# Designing a minibinder for an RlpA-like double-psi beta-barrel protein

The target is an RlpA-like protein double-psi beta-barrel domain-containing protein from Bdelloidea.

Target sequence: MLFSLIVAVGYTACGTLHSRFDMVAALNAPQFDPHTPNGNPNKNSLCNRRMRVQGPSGSVDVAIVDRCPVCKTGDVDLNEAAFAKIGSTSAGRIRIRWHWL

Starting binder: SDEELRRELRKYLKKSVRIRVKNKNGEYAVFTFYPGNDEHMEKAIEEARKQGISVAELLEEVKEFYRRYY

Predicted structure:
């Protein structure tokens, strides 16, 4: 399950800046947090790790750069550019599968 | 003052938030804040300022995130 995210230049949980064109995503907190050392998400071992996300209209590869605090296990919140590769942005929320690369 | 707003923001950060704030170019910028890391908070505030987003605007969005989700 997936939220659309429009990212301009912001500051992510991994401590990085991204534009709306970057193929990046936020991982749900239940899967992200076990990898965060000493409460510092900048040091999370999943930061910049890539996954392949499959949706209704295709697949996209994204890097994890952020933490989604309100997402459930299995959810990934894609940058709008990445979301658009696999589904209609007007849907807002689509069913996906993903695996680490 | 900015110092007072920073203190209030720190006080609010008991749980992580991920907020969307419209910048000076009309685009949404996404900021993550979490408790216990003043260096991260200050870097995020500096990046927001570069985009025309005030600490007051960040604080309002953090408060709204709390009201909505916490």
């Amino acid at each position: 399950m997936l939220f659309s995210l429009i990212v301009a230049v912001g500051y992510t949980a991994c401590g990085t800046l991204h534009s709306r064109f970057d193929m990046v995503a936020a991982l749900n907190a239940p899967q992200f947090d076990p990898h965060t050392p000493n409460g510092n998400p900048n040091k999370n071992s999943l930061c910049n790790r890539r996954m392949r996300v499959q949706g209704p209209s295709g697949s996209v590869d994204v890097a994890i750069v952020d933490r989604c605090p309100v997402c459930k296990t299995g959810d990934v919140d894609l940058n709008e550019a990445a979301f658009a590769k696999i589904g209609s942005t007007s849907a807002g929320r689509i069913r996906i599968r993903w695996h680490w690369l | 003052s900015d110092e007072e707003l920073r203190r209030e923001l720190r006080k609010y950060l008991k749980k992580s938030v991920r907020i969307r704030v419209k910048n000076k170019n009309g685009e949404y910028a996404v900021f993550t804040f979490y408790p216990g890391n003043d260096e991260h908070m200050e870097k995020a505030i500096e990046e927001a300022r570069k985009q025309g987003i005030s600490v007051a605007e960040l604080l309002e969005e953090v408060k709204e995130f709390y009201r909505r989700y916490y």

All structures and binding effects here are computational predictions, with no experimental measurement behind them.

## Design 1: Y34->F

Binder Y34, in a loop, hydrogen-bonds to target N40 and rests against P41. Compared with the starting binder, Y34->F is predicted to strongly favor binding.

F34 keeps the P41 contact and gives up the hydrogen bond. The ring may be what matters, with the hydroxyl costing more to desolvate than it returns. This design becomes the reference.

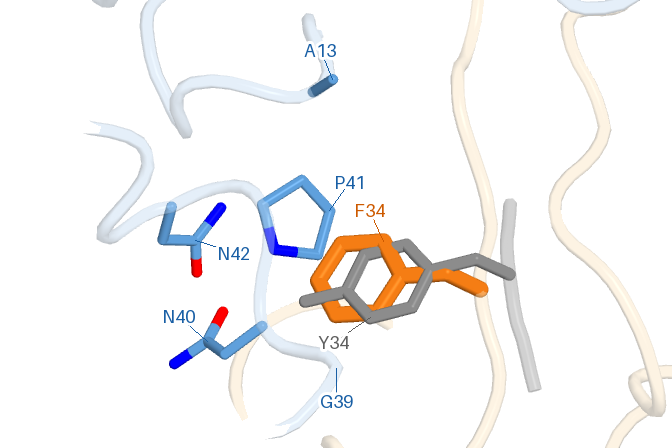
Y34->F near target N40, P41 and N42, with the old side chain gray, the new one orange and target residues blue. In every panel, a dashed line is a polar contact in that particular model; some don't hold up in repeat predictions, and the text doesn't count them.

## Design 2: F34->L

The binder's F34 ring now lies against target P41. Swap in leucine and the binder is predicted to end up much weaker.

No reliable bound structure emerges. Leucine is hydrophobic too, but probably cannot replace a flat aromatic face against proline. F34 stays.

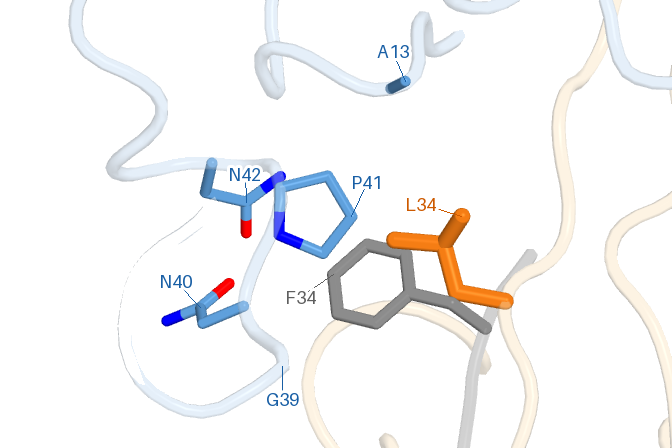
F34->L beside target N40, P41 and N42.

## Design 3: H40->L

H40, on the binder's second helix, leans on target Y11 and hydrogen-bonds to N42. With H40->L, the modelled complex seems far more loosely bound.

The binder's placement becomes uncertain. Leucine has neither histidine's ring nor its polar atoms, and either loss could matter. The reference is unchanged.

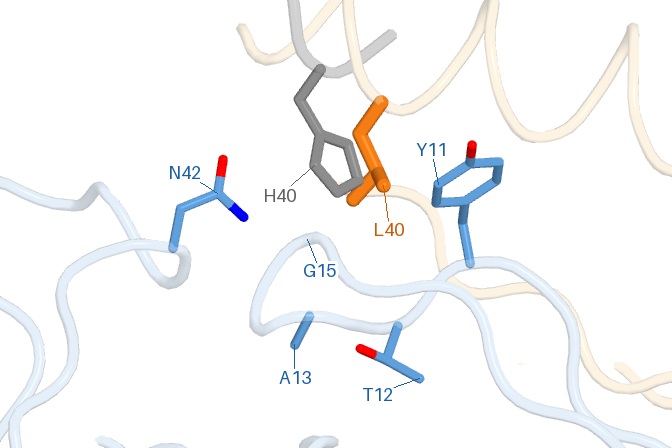
H40->L near target Y11, T12 and N42.

## Design 4: S16->D

Binder loop residue S16 touches target R67 and hydrogen-bonds to it. Modeling suggests that, upon S16->D, the binder gains affinity.

D16 forms a salt bridge with R67, and binder F34 picks up contact with target N40. Placing a negative charge beside arginine is the likely benefit. The new reference carries D16 and F34.

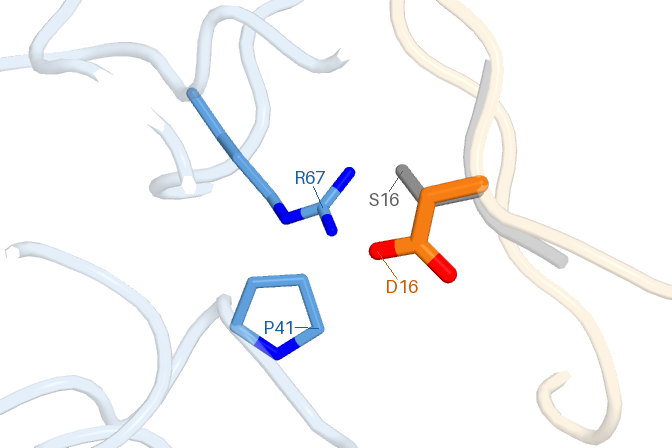
S16->D with target P41 and R67.

## Design 5: F31->R

F31, on the binder's second strand, sits against target G10 and Y11. The predicted effect of F31->R is severely detrimental.

No dependable binding arrangement is found. A flexible, charged side chain is probably a poor substitute for a ring against this uncharged stretch. F31 is retained.

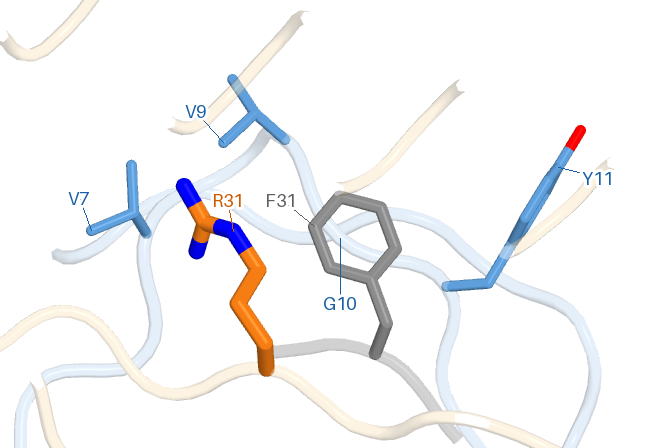
F31->R near target V9, G10 and Y11.

## Design 6: H40->Q and E47->T

Binder H40 contacts target Y11 and N42, while E47, farther along the helix, touches target L17. Together, H40->Q and E47->T are predicted to strongly disfavor binding.

Q40 preserves both contacts and adds a hydrogen bond to the target's T12 backbone, but the shorter T47 only grazes the target. Binder F31 also loses target Y11, and binder F34 loses target N40. Poorer packing may outweigh the added bond, though neither swap can be blamed alone. Both are dropped.

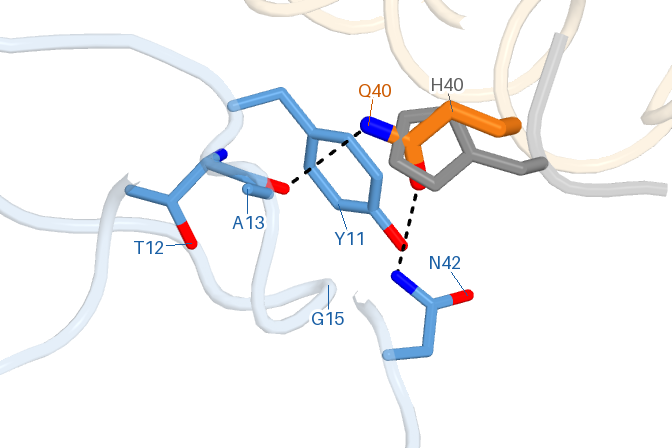
H40->Q, one of the paired swaps, near target Y11, T12 and N42.

## Design 7: H40->L with D16 present

Binder H40, still touching target Y11 and bonded to N42, is now replaced in a reference that includes D16. Swap in leucine and the expected result is a much weaker binder.

Again the complex cannot be modelled with confidence, so D16 does not compensate. Histidine may suit this spot because it combines a ring with hydrogen bonding, which neither leucine nor glutamine does. H40 stays.

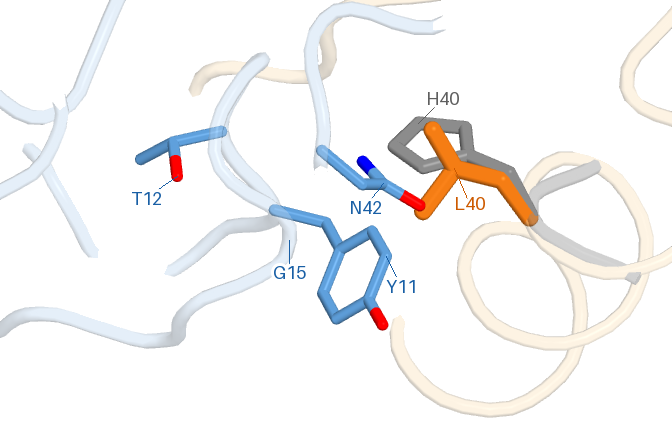
H40->L laid onto the earlier design's pose, near target Y11, T12 and N42.

## Design 8: A44->Q

A44, on the binder's second helix, rests its methyl group against target Y11. With A44->Q, the predicted complex seems more loosely bound.

Q44 touches Y11 and hydrogen-bonds to its backbone, and binder E47 also reaches Y11. However, binder V30 and T32 lose their backbone bonds to that residue, V30 pairing with target G10 instead, and binder F31 loses its Y11 contact. The larger side chain appears to disturb the strand pairing. The swap is discarded.

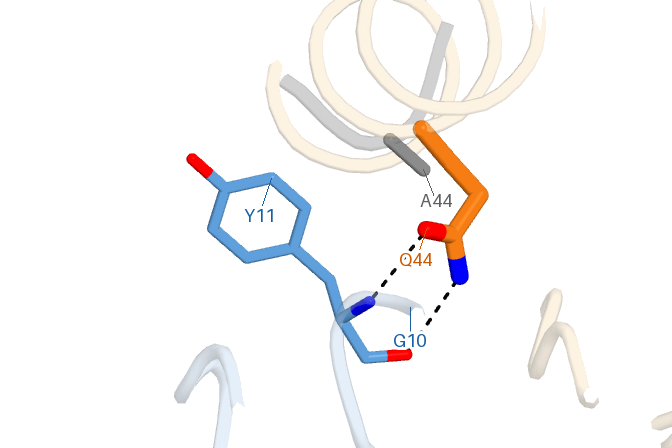
A44->Q beside target G10 and Y11.

## Design 9: A44->I

The same binder alanine, against target Y11, now gives way to a branched hydrophobic residue. Modeling suggests that, upon A44->I, the binder loses affinity.

I44 still touches Y11, and binder F34 gains contact with target N42, so the contacts do not explain the decline. Taken with glutamine, the result hints that space here is limited. A44 stays.

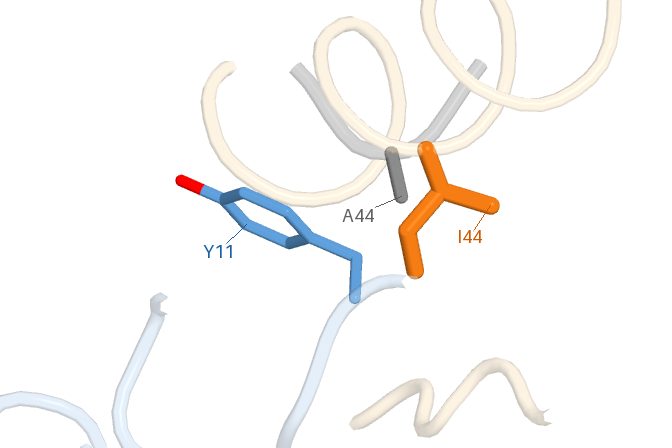
A44->I beside target Y11.

## Design 10: R18->N and E27->M

R18, on the binder's first strand, forms salt bridges with target D66 and D77 and touches P69. Binder E27, on the second strand, forms a salt bridge with target R20. The computed effect of R18->N with E27->M is highly detrimental.

N18 hydrogen-bonds to D66 and still touches P69, while M27 simply lies against R20. Losing the charge pairs is the likely cause, but each swap's share is unknown. Neither is kept.

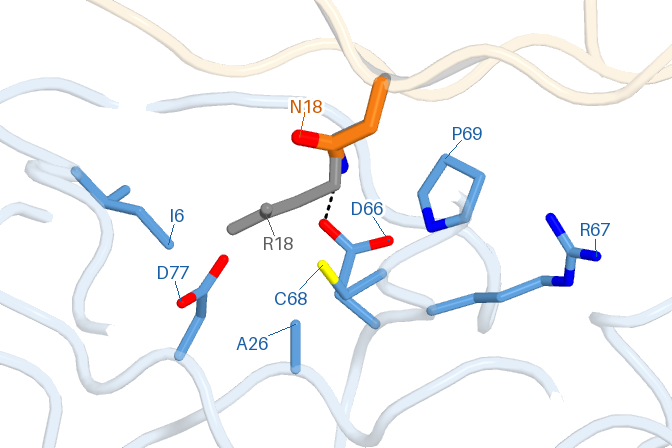
R18->N, one of the paired swaps, near target D66, P69 and D77.

## Design 11: Y28->K

In the reference, Y28 on the binder's second strand only brushes target V7 and A8. Y28->K is predicted to have a roughly neutral influence on binding.

K28 makes a backbone hydrogen bond with target A8. Such a bond needs no particular side chain, which may explain the tolerance. The reference keeps Y28.

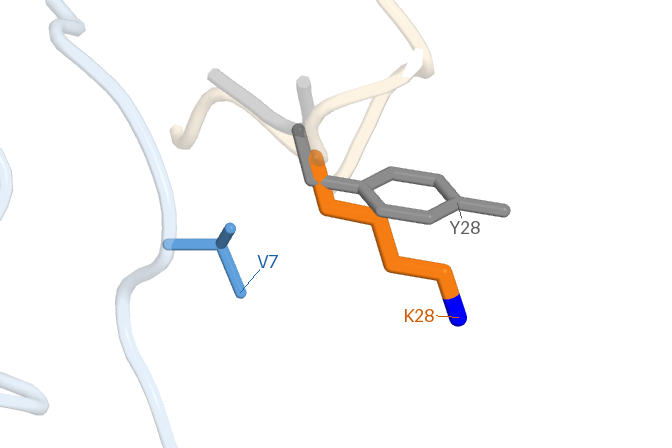
Y28->K beside target V7.

## Design 12: F34->M

Binder F34 lies against target N40 and P41. Swap in methionine and the binder ends up much weaker in the prediction.

M34 holds P41 but loses N40, which instead hydrogen-bonds to binder N37. A flexible chain probably covers this loop less well than a rigid ring. F34 remains.

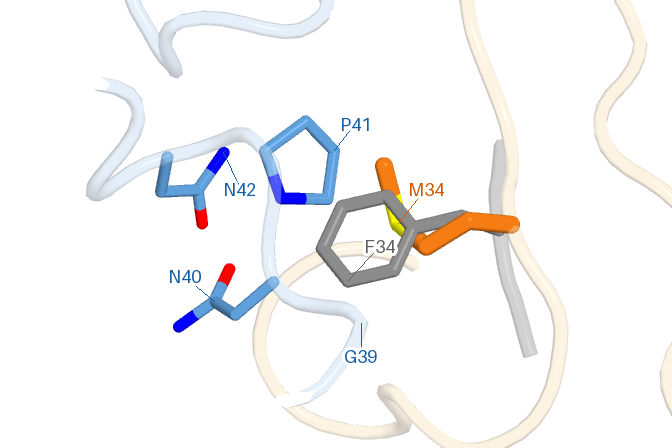
F34->M near target N40, P41 and N42.

## Design 13: F34->N

Here a small amide replaces the binder ring that covers target N40 and P41. With F34->N, the computed complex seems far more loosely bound.

The binder has no well-defined placement. Asparagine could hydrogen-bond to the nearby target asparagines, but that apparently cannot make up for the lost ring. The swap is dropped.

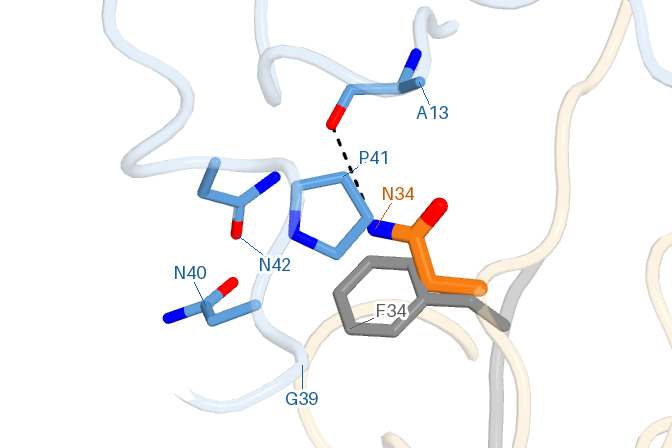
F34->N near target N40, P41 and N42.

## Design 14: F34->K

Lysine brings a long, charged chain to binder position 34, where phenylalanine contacts target N40 and P41. Modeling suggests that, upon F34->K, the binder loses a great deal of affinity.

No trustworthy complex results. Since leucine, methionine and asparagine also fare poorly, the missing aromatic ring is a better general explanation than charge. F34 is retained.

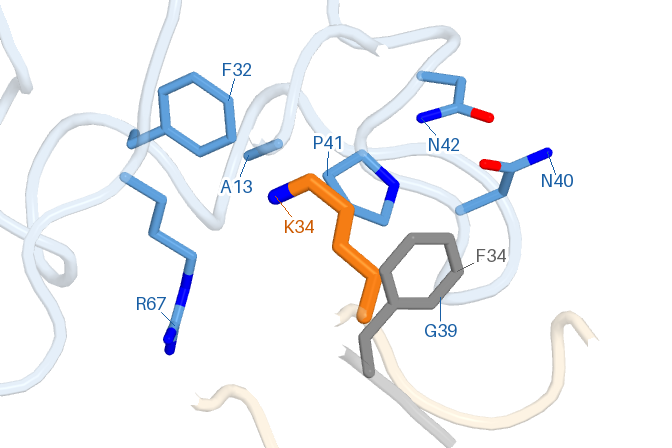
F34->K laid onto the earlier design's pose, near target N40, P41 and R67.

## Design 15: A29->I and V30->T

On the binder's second strand, A29 touches target V9, while V30 touches target V7 and shares a backbone hydrogen bond with Y11. The predicted effect of A29->I with V30->T is favorable.

I29 only skims target A8, but T30 pairs with the backbone of target A8, G10 and Y11 and adds a side-chain hydrogen bond to the G10 backbone. Binder R18, F34 and E47 gain contact with target C68, N42 and Y11, respectively. In exchange, binder R18 loses its salt bridge to target D66, binder F31 leaves target G10, and binder Q51 loses its bond to the target's V9 backbone.

More extensive strand pairing plausibly explains the gain, though neither swap is tested alone. Both enter the reference.

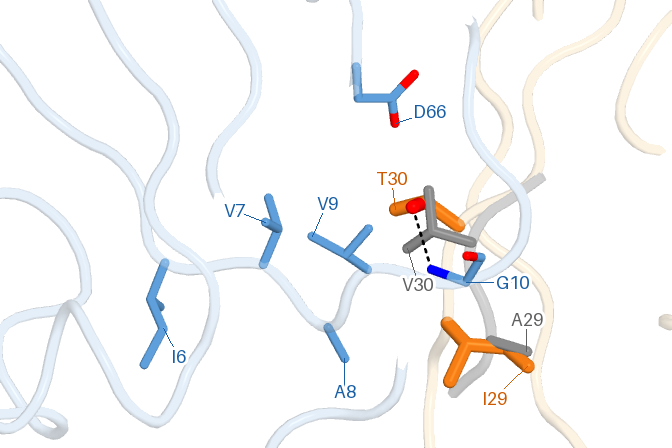
V30->T and A29->I along target V7, A8, V9 and G10.

## Design 16: D16->K

In this reference, binder D16 rests against target R67, though without the earlier salt bridge. D16->K is predicted to strongly disfavor binding.

The bound arrangement becomes uncertain. Repulsion from R67 would fit the whole series, in which aspartate does best, neutral serine is intermediate and lysine does worst. D16 stays.

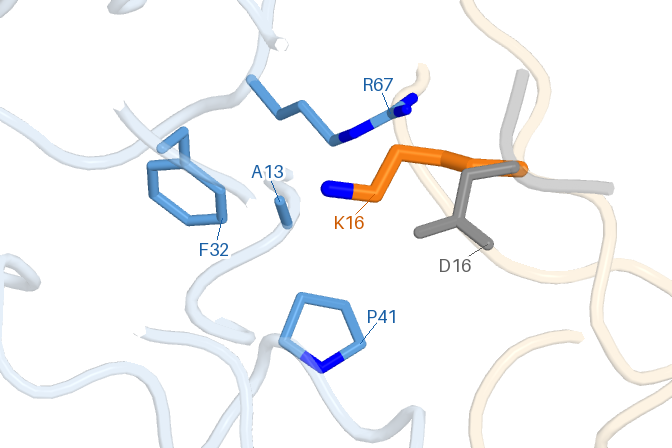
D16->K laid onto the earlier design's pose, near target P41 and R67.

## What this target wants from a binder

The best overall is design 15, carrying S16->D, A29->I, V30->T and Y34->F. Its interface is confidently modelled, and it is predicted to bind far better than the starting binder.

Final binder: SDEELRRELRKYLKKDVRIRVKNKNGEYITFTFFPGNDEHMEKAIEEARKQGISVAELLEEVKEFYRRYY

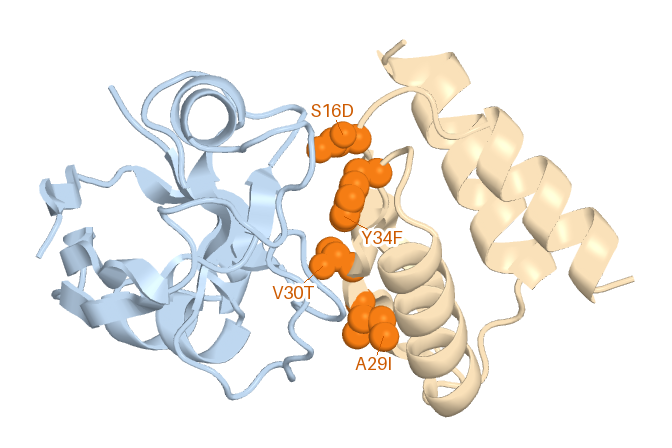
The whole final complex, with the target pale blue, the binder pale orange and side chains that differ from the start as orange spheres.

The predictions favor a binder strand paired with the target backbone at A8, G10 and Y11. Binder T30, introduced together with I29, and T32 supply this pairing, and T32 also hydrogen-bonds to target D66. Binder F31, H40, K43, A44 and E47 surround target Y11. Here the models prefer a ring at 31, histidine at 40 and a small side chain at 44.

Against the target's N40 to N42 loop, binder position 34 favors an aromatic residue, with phenylalanine ahead of tyrosine. Complementary charges appear useful elsewhere: binder D16 near target R67, binder R18 with target D77, and binder E27 with target R20, although the last two are only tested together. Binder F65 and Y69 cover target V70, but their importance is untested. Binder position 28 tolerates lysine.

The predictions argue against non-aromatic residues at binder position 34, positive charge at 16 or 31, leucine at 40 and bulk at 44. They also disfavor combining H40->Q with E47->T, or neutralizing R18 and E27 together. An added hydrogen bond does not appear worth having when it comes with the loss of nearby packing or strand pairing.